# Side-chain substitutions in a nanobody designed against a GGDEF domain-containing protein

The target was a GGDEF domain-containing protein from Cyanophyceae, possibly a single domain of it.

Target sequence: MPNRTWFNQQLSLAIDQAEKNQGQLAVLFLDLDRFKTINDTLGHAIGDQVLQQATQRLQQIMNNQDLIARWGGDEFTLILTNLTTLTEVERLAQRLEAALKPPFLINYQELYVTSSIGIALYPRMAVI

Starting nanobody, numbered sequentially along the chain: QVQLVESGGGLVQAGGSLRLACIASGRTSSIFTMAWFRQAPGKEREFVAAILLFIGRTYYGESVKGRFTISRDNAKNTVYLQMNRLKPEDTAVYFCAALRGFVGPNPSPSDFDFWGQGTQVTVSS

Computed backbone of the complex, before any changes:
Amino acid sequence: MPNRTWFNQQLSLAIDQAEKNQGQLAVLFLDLDRFKTINDTLGHAIGDQVLQQATQRLQQIMNNQDLIARWGGDEFTLILTNLTTLTEVERLAQRLEAALKPPFLINYQELYVTSSIGIALYPRMAVI
Amino acid sequence: QVQLVESGGGLVQAGGSLRLACIASGRTSSIFTMAWFRQAPGKEREFVAAILLFIGRTYYGESVKGRFTISRDNAKNTVYLQMNRLKPEDTAVYFCAALRGFVGPNPSPSDFDFWGQGTQVTVSS
Repeated sequence: MPNRTWFNQQLSLAIDQAEKNQGQLAVLFLDLDRFKTINDTLGHAIGDQVLQQATQRLQQIMNNQDLIARWGGDEFTLILTNLTTLTEVERLAQRLEAALKPPFLINYQELYVTSSIGIALYPRMAVI
Repeated sequence: QVQLVESGGGLVQAGGSLRLACIASGRTSSIFTMAWFRQAPGKEREFVAAILLFIGRTYYGESVKGRFTISRDNAKNTVYLQMNRLKPEDTAVYFCAALRGFVGPNPSPSDFDFWGQGTQVTVSS
């Protein structure tokens, strides 16, 4: 999984491209809620499987041109470049959250994990 | 292409408060993170606080947690640093920094693209 440094490099390139094309992009920060509790209670091996399965679910929702990176232990960042409206970004965020709601099946255990998503838009919202 | 201007520095007695401001101008539409660093004489720049402008997430250096608060006014392209319960050890030049990206906890100066000129804060005992 790409890391934080790679992500910021790709974001800089995407901003430059959007600037040239007068285009838009969005960055999503996705956190897994209470992930530390999973690690502390069930161990890091189970926590790693949760992260792996969460990644797979998120990638199934994303388009081929969208980018995802592991930002930290329980955080993912996404760059979305084929956007036409803020409504599309919000709708995608809702789909990403919904994809994580079904329980994760790990060693015959059902684990419920919720998520939180922050959204940043390029260009920054202009004053009208 | 982005200019950062700090203000609000000065001389204050230990236990006092100051509020710094940093105003961003120029091509600010791609700035997602702003931060404060400080540098005492003979020392390297130390991380103080950062804010992810649209998300509102904040990070603090360990030496300032609970005493300093970073905040933003996105309409004015301004971030603030409220500094309470100041100590002589807080004496430094405080620099505003900005990035066309995001940071996690405890970022380094090399993570940031744009820098202000700095404002002096002096805390007397």

All structures and outcomes below were computed, with each effect judged by a score for the predicted interface, and none was confirmed by experiment.

Step 1. Leu53Asn, in CDR2 of the nanobody, scored below the starting design and was set aside. The leucine had only grazed the target's Arg124, yet with asparagine the nanobody could not be placed with confidence. So faint a contact did not explain the decline.

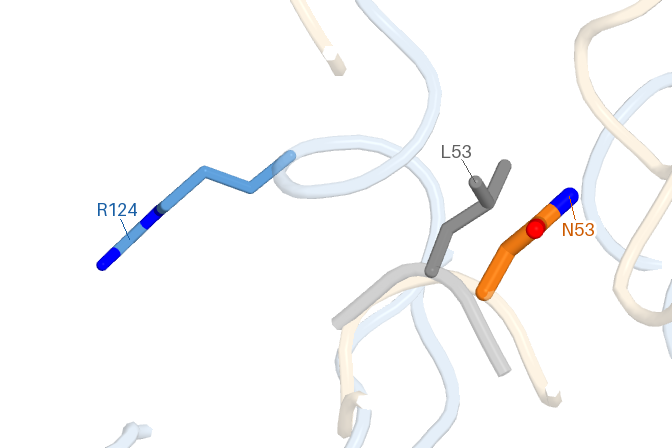
Leu53Asn beside target Arg124, with the old side chain in gray, the new one in orange and target residues in blue. Dashes in these pictures mark polar contacts in a single prediction; the text follows the consensus of the predictions, so the two can differ.

Step 2. Thr28Phe, in CDR1, scored about level with the starting design and was not kept. The backbone of Thr28 had formed a hydrogen bond with target Arg124, whereas phenylalanine found no lasting partner, and the nanobody's Ser29 came away from target Pro123. These contacts with a target loop appeared to count for little.

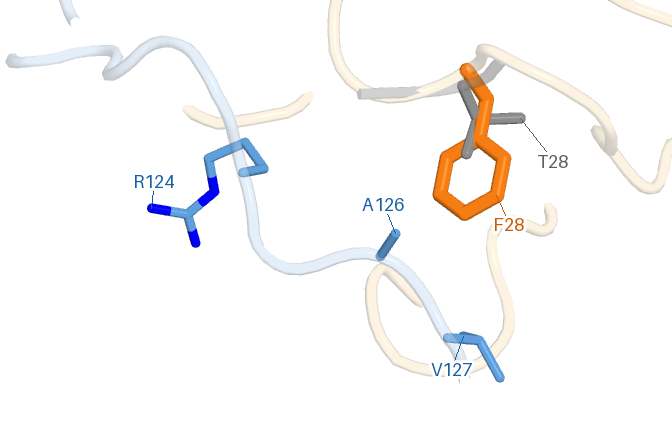
Thr28Phe with target Arg124, Ala126 and Val127.

Step 3. Phe32Tyr/Gly104Ser, in CDR1 and CDR3, was far inferior by the score and was discarded. Phe32 had lain against the target's nonpolar Leu11, Ile15, Ala120 and Leu121, while Gly104 had merely brushed Arg4 and Trp71. The variant had no reliable pose. A hydroxyl may have been costly in such greasy surroundings, but the loss of glycine could equally have disturbed CDR3.

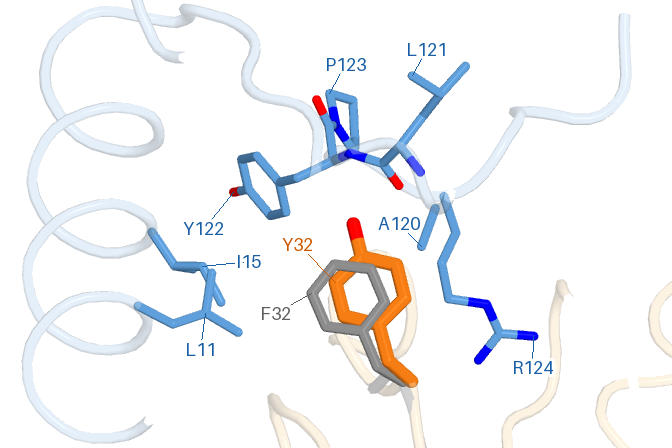
Phe32Tyr, laid onto the earlier design's pose, with target Leu11, Ile15 and Ala120 to Arg124.

Step 4. Leu99Phe, in CDR3, scored above the starting design and became the working design. Leucine had made no consistent contact, but the longer aromatic side chain reached Asn8 on a target helix. This new packing presumably outweighed two losses elsewhere: the contact of nanobody Ser29 with target Pro123, and the hydrogen bond from nanobody Arg100 to the backbone of target Ser12.

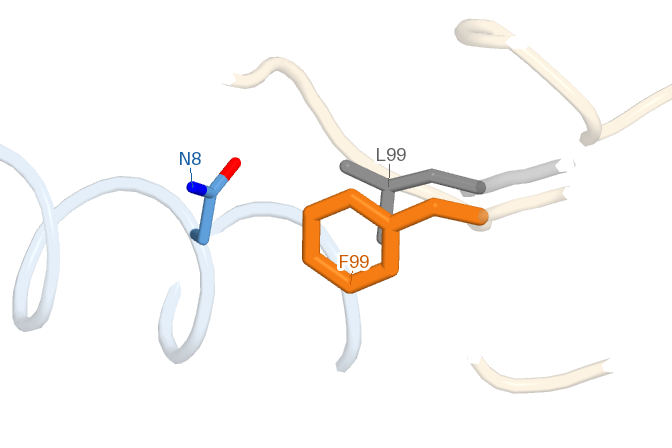
Leu99Phe with target Asn8.

Step 5. Ser29Ile/Ile31Val, both in CDR1, proved superior by the score and was carried forward. Ser29 had skimmed the target's Tyr122, Pro123 and Arg124, and isoleucine held no stable contact there. Position 31 exchanged a marginal touch on Arg124 for packing against Ile15 and Tyr122. The pose also shifted, so that the nanobody's Phe54 gained target Leu25, Val27 and Leu121, while its Ser30 left Tyr122 and its Phe32 left Leu11 and Ile15. The benefit may have come from this reseating on nonpolar surface, and neither substitution could be credited alone.

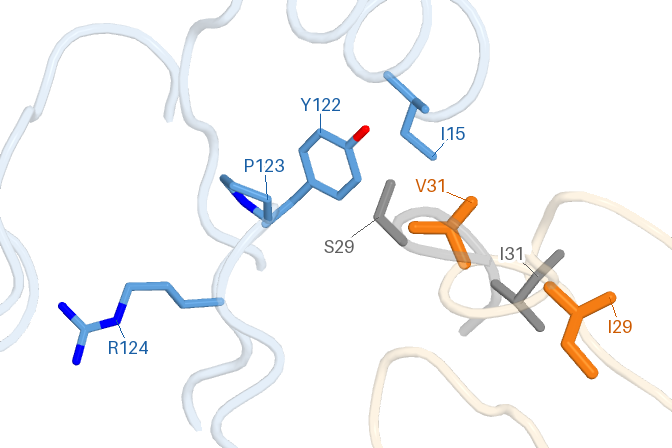
Ser29Ile/Ile31Val with target Ile15, Tyr122, Pro123 and Arg124.

Step 6. Arg27Val/Gly56Glu/Arg100Lys/Phe102Trp, spread over all three CDRs, scored far below the working design and was dropped. Valine gave up the salt bridge from Arg27 to target Glu19, and position 56 had no steady partner before or after. Lys100 kept the target's Ile15 and Asp16 and added a salt bridge to Glu19, but lacked arginine's hydrogen bonds to Ser12. Trp102 traded target Leu11 for Phe29 and Thr77. The lost polar contacts, or an added negative charge facing a target with acidic patches, might have been responsible, but the causes could not be separated.

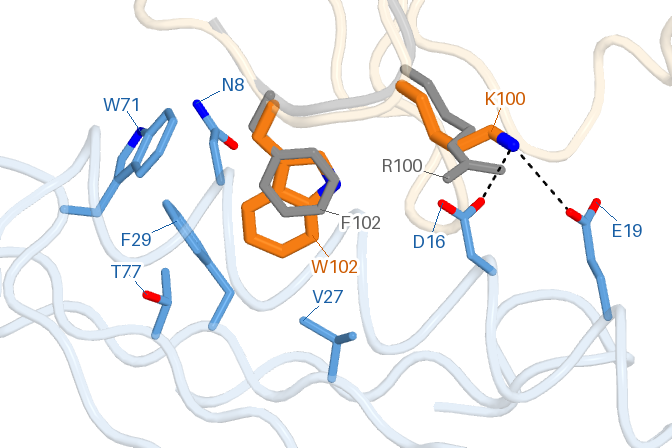
Arg100Lys/Phe102Trp with target Asn8, Asp16, Glu19, Val27, Phe29, Trp71 and Thr77.

Step 7. Val31Ile/Phe54Leu, in CDR1 and CDR2, was inferior by the score, and the working design stood. Isoleucine met the same target residues as valine, Ile15 and Tyr122. Phe54, however, had covered the target's Leu25, Val27, Ala120, Leu121 and Tyr122, of which leucine retained only Ala120. Removal of the broad ring was the likelier cause, though it was not tested alone. A salt bridge gained between nanobody Arg57 and target Asp31 did not compensate.

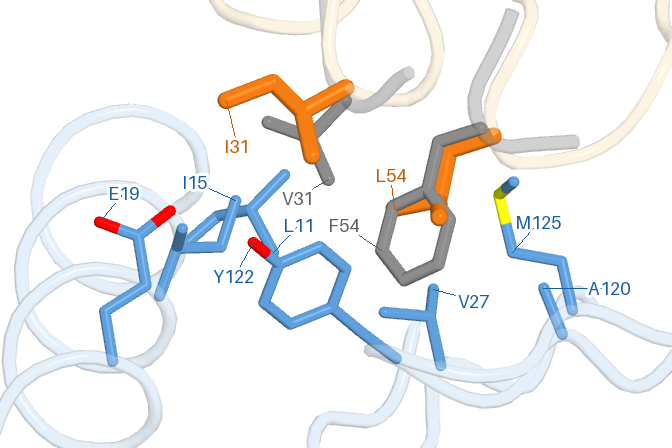
Val31Ile/Phe54Leu with target residues including Ile15, Val27, Ala120 and Tyr122.

Step 8. Arg100Asp, in CDR3, scored far below the working design and was rejected. Arginine had engaged a target helix through hydrogen bonds to Ser12, packing along Ile15 and a salt bridge to Asp16. With aspartate, no dependable pose emerged. The short side chain probably could not span these partners, and it would have brought a negative charge toward Asp16.

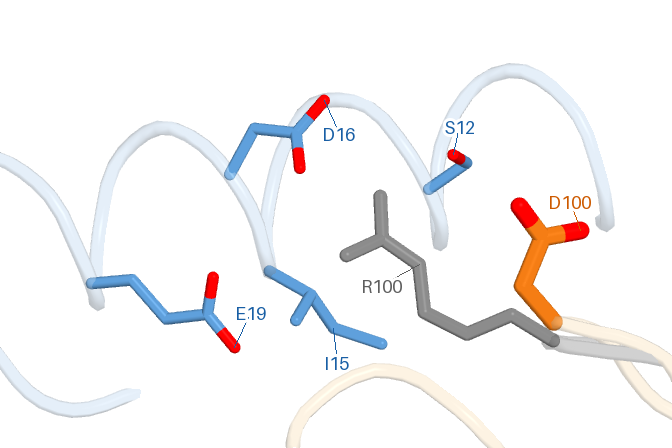
Arg100Asp, laid onto the earlier design's pose, with target Ser12, Ile15, Asp16 and Glu19.

Step 9. Phe102Tyr, in CDR3, was roughly equivalent by the score and was not adopted. Phenylalanine had rested among the target's Phe7, Leu11, Val27 and Trp71. Tyrosine kept Trp71 and the backbone hydrogen bond to Asn8, but otherwise packed against Glu75 and Thr77, forming a hydrogen bond with Glu75. The new contacts seemed to balance the lost nonpolar ones, suggesting some latitude at this position.

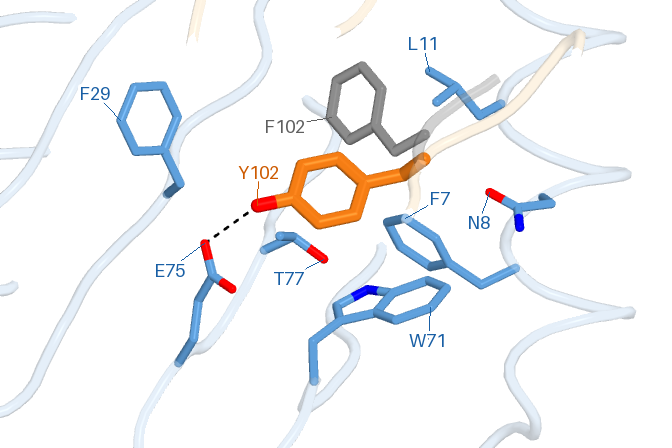
Phe102Tyr with target Phe7, Asn8, Leu11, Phe29, Trp71, Glu75 and Thr77.

Step 10. With Arg27Glu, in CDR1, the nanobody scored far below the working design, which was retained. Arginine had formed a salt bridge with target Glu19, and the glutamate variant could not be confidently positioned. Reversing the charge most likely turned attraction to this acidic stretch of helix into repulsion.

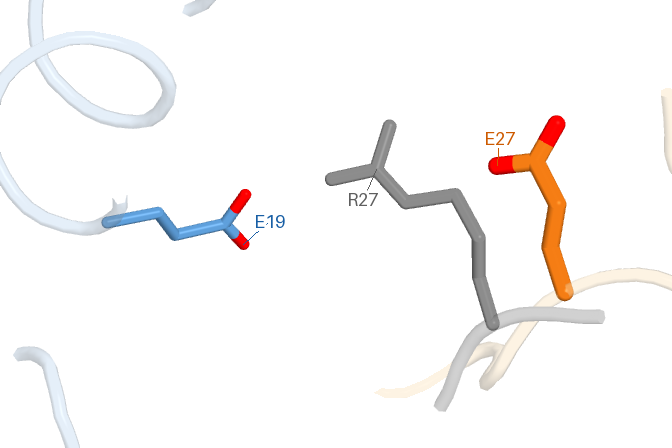
Arg27Glu with target Glu19.

Step 11. Arg100Asn, in CDR3, was far inferior by the score and was not pursued. Arginine's contacts with target Ser12, Ile15 and Asp16 again gave way to an uncertain pose. Because asparagine is neutral, repulsion alone could not account for the results at this position. Arginine's reach, its positive charge or both appeared to be needed.

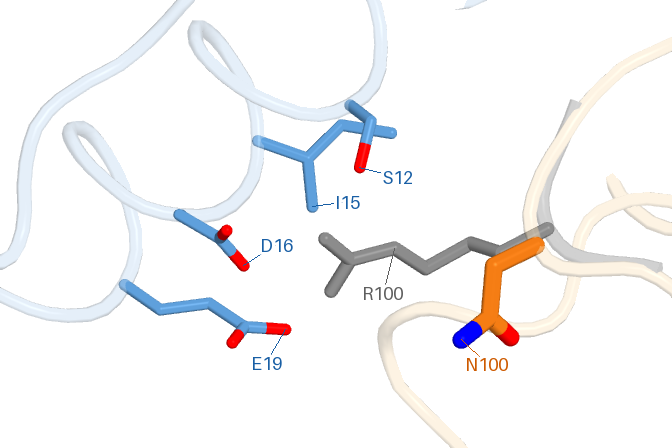
Arg100Asn, laid onto the earlier design's pose, with target Ser12, Ile15, Asp16 and Glu19.

Step 12. Ile29Tyr/Val31Pro/Ile55Phe/Phe102Met, involving all three CDRs, scored above the working design and replaced it. Where isoleucine had been idle, Tyr29 formed hydrogen bonds to the backbone of target Ala18 and Gly23 and packed against Ala18, Glu19, Tyr122 and Pro123. Pro31 relinquished valine's contacts with Ile15 and Tyr122. Ile55 had reached only the target's Phe29 and Ala120, whereas Phe55 spread across the strand residues Val27 to Phe29 and Gly118 to Ala120. Met102 kept target Phe7, Trp71 and the backbone bond to Asn8, exchanging Leu11 and Val27 for Phe29 and Thr77. In the shifted pose, nanobody Phe32 took up target Leu11, Ile15 and Val27, while Phe54 withdrew from Leu25, Val27 and Leu121. The two new rings plausibly contributed, but the gain belonged to the set as a whole.

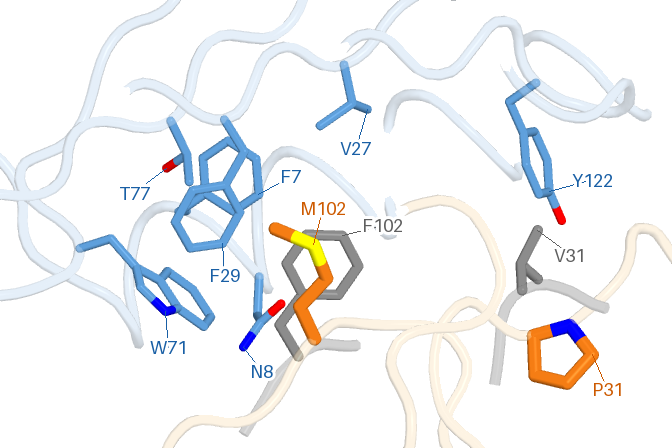
Val31Pro/Phe102Met with target Phe7, Asn8, Val27, Phe29, Trp71, Thr77 and Tyr122.

Step 13. Arg57Leu, in CDR2, scored far below the new working design and was discarded. Arginine had lain against target Phe29 and formed salt bridges with Asp31 and Glu75, while leucine sustained no contact. The nanobody's Tyr29 also lost target Tyr122 and Pro123, and its Phe54 lost Ala120. A long, positive side chain at this acidic pair therefore seemed to steady the wider interface.

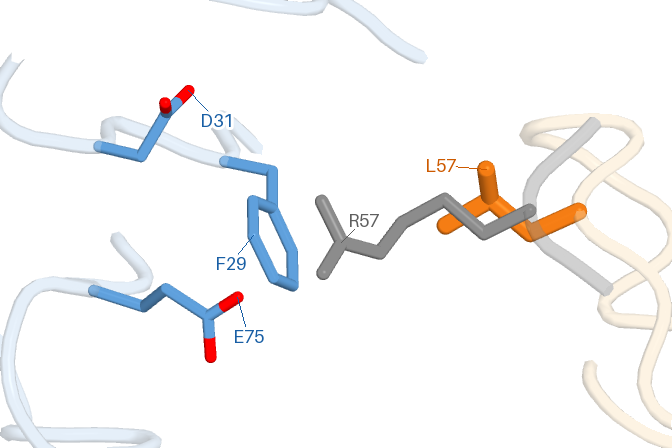
Arg57Leu with target Phe29, Asp31 and Glu75.

Step 14. Phe55Ala, in CDR2, left the nanobody far inferior by the score and was not kept. In place of the ring's broad contact with the target strands, alanine scarcely reached Ala120. Nanobody Tyr29 again parted from target Tyr122 and Pro123, and Phe32 from Ile15. This single substitution showed that the working design depended on Phe55, probably because it covered nonpolar surface that a methyl group could not.

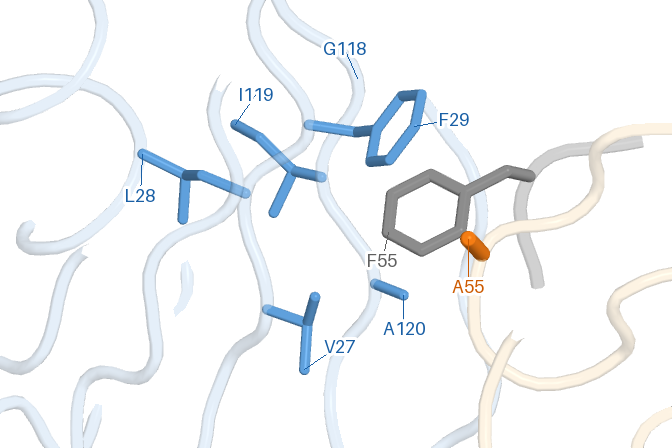
Phe55Ala with target Val27, Leu28, Phe29, Gly118, Ile119 and Ala120.

Step 15. Arg100Ile, in CDR3, scored far below the working design and was set aside. Isoleucine preserved the packing on target Ile15 but lost the hydrogen bond to Ser12 and the salt bridge to Asp16. The nanobody's Arg27 picked up Asp16 without rescuing the score. Nonpolar contact alone thus appeared insufficient at position 100.

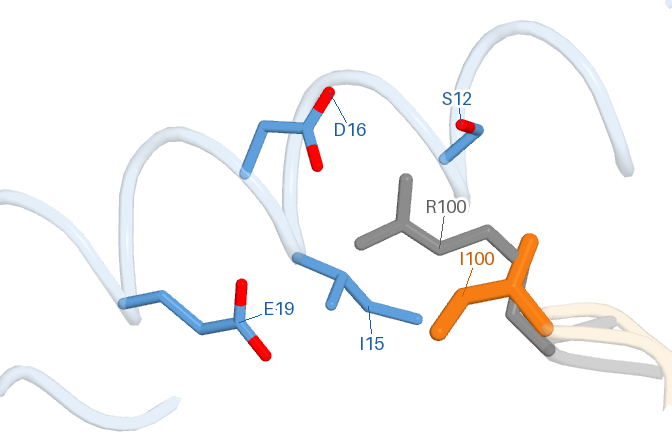
Arg100Ile with target Ser12, Ile15, Asp16 and Glu19.

The best design overall came from step 12 and differed from the start by Ser29Tyr/Ile31Pro/Ile55Phe/Leu99Phe/Phe102Met. It scored far above the starting nanobody, and its interface was predicted with confidence.

Final sequence: QVQLVESGGGLVQAGGSLRLACIASGRTYSPFTMAWFRQAPGKEREFVAAILLFFGRTYYGESVKGRFTISRDNAKNTVYLQMNRLKPEDTAVYFCAAFRGMVGPNPSPSDFDFWGQGTQVTVSS

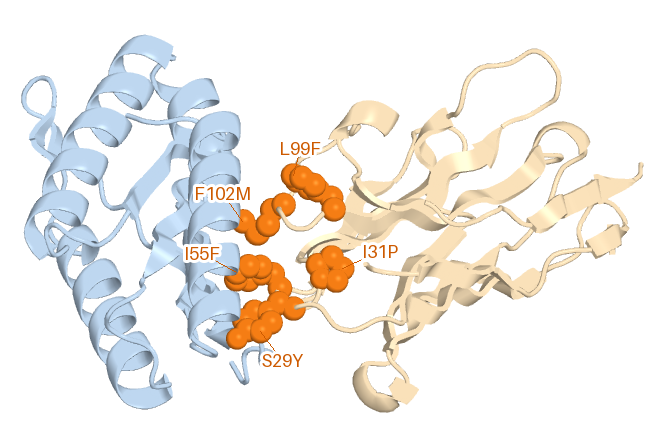
The whole final complex, with the target in pale blue, the nanobody in pale orange and the side chains that differ from the start as orange spheres.

The predictions favored a binder that covered the target's nonpolar helix and strand surface with large side chains. Phe55 lay across the target strands, supported by Phe32 against Leu11, Ile15, Val27 and Tyr122, and by Phe54 against Ala120, Tyr122 and Arg124. The nanobody's Phe99 added packing on target Asn8, and its Tyr29 combined packing with hydrogen bonds to the target backbone at Ala18 and Gly23. Position 102, beside target Trp71, accommodated phenylalanine, tyrosine or, among other changes, methionine, each with a backbone hydrogen bond to Asn8.

The predictions also favored arginine facing each of the target's acidic patches: at nanobody position 57 for Asp31 and Glu75, and at position 100 for Asp16, with Ser12 and Ile15 alongside. They disfavored replacing either arginine with a shorter, uncharged residue, placing an acidic residue at position 27 or 100, shrinking the ring at position 55 and probably at 54, and putting asparagine in place of Leu53.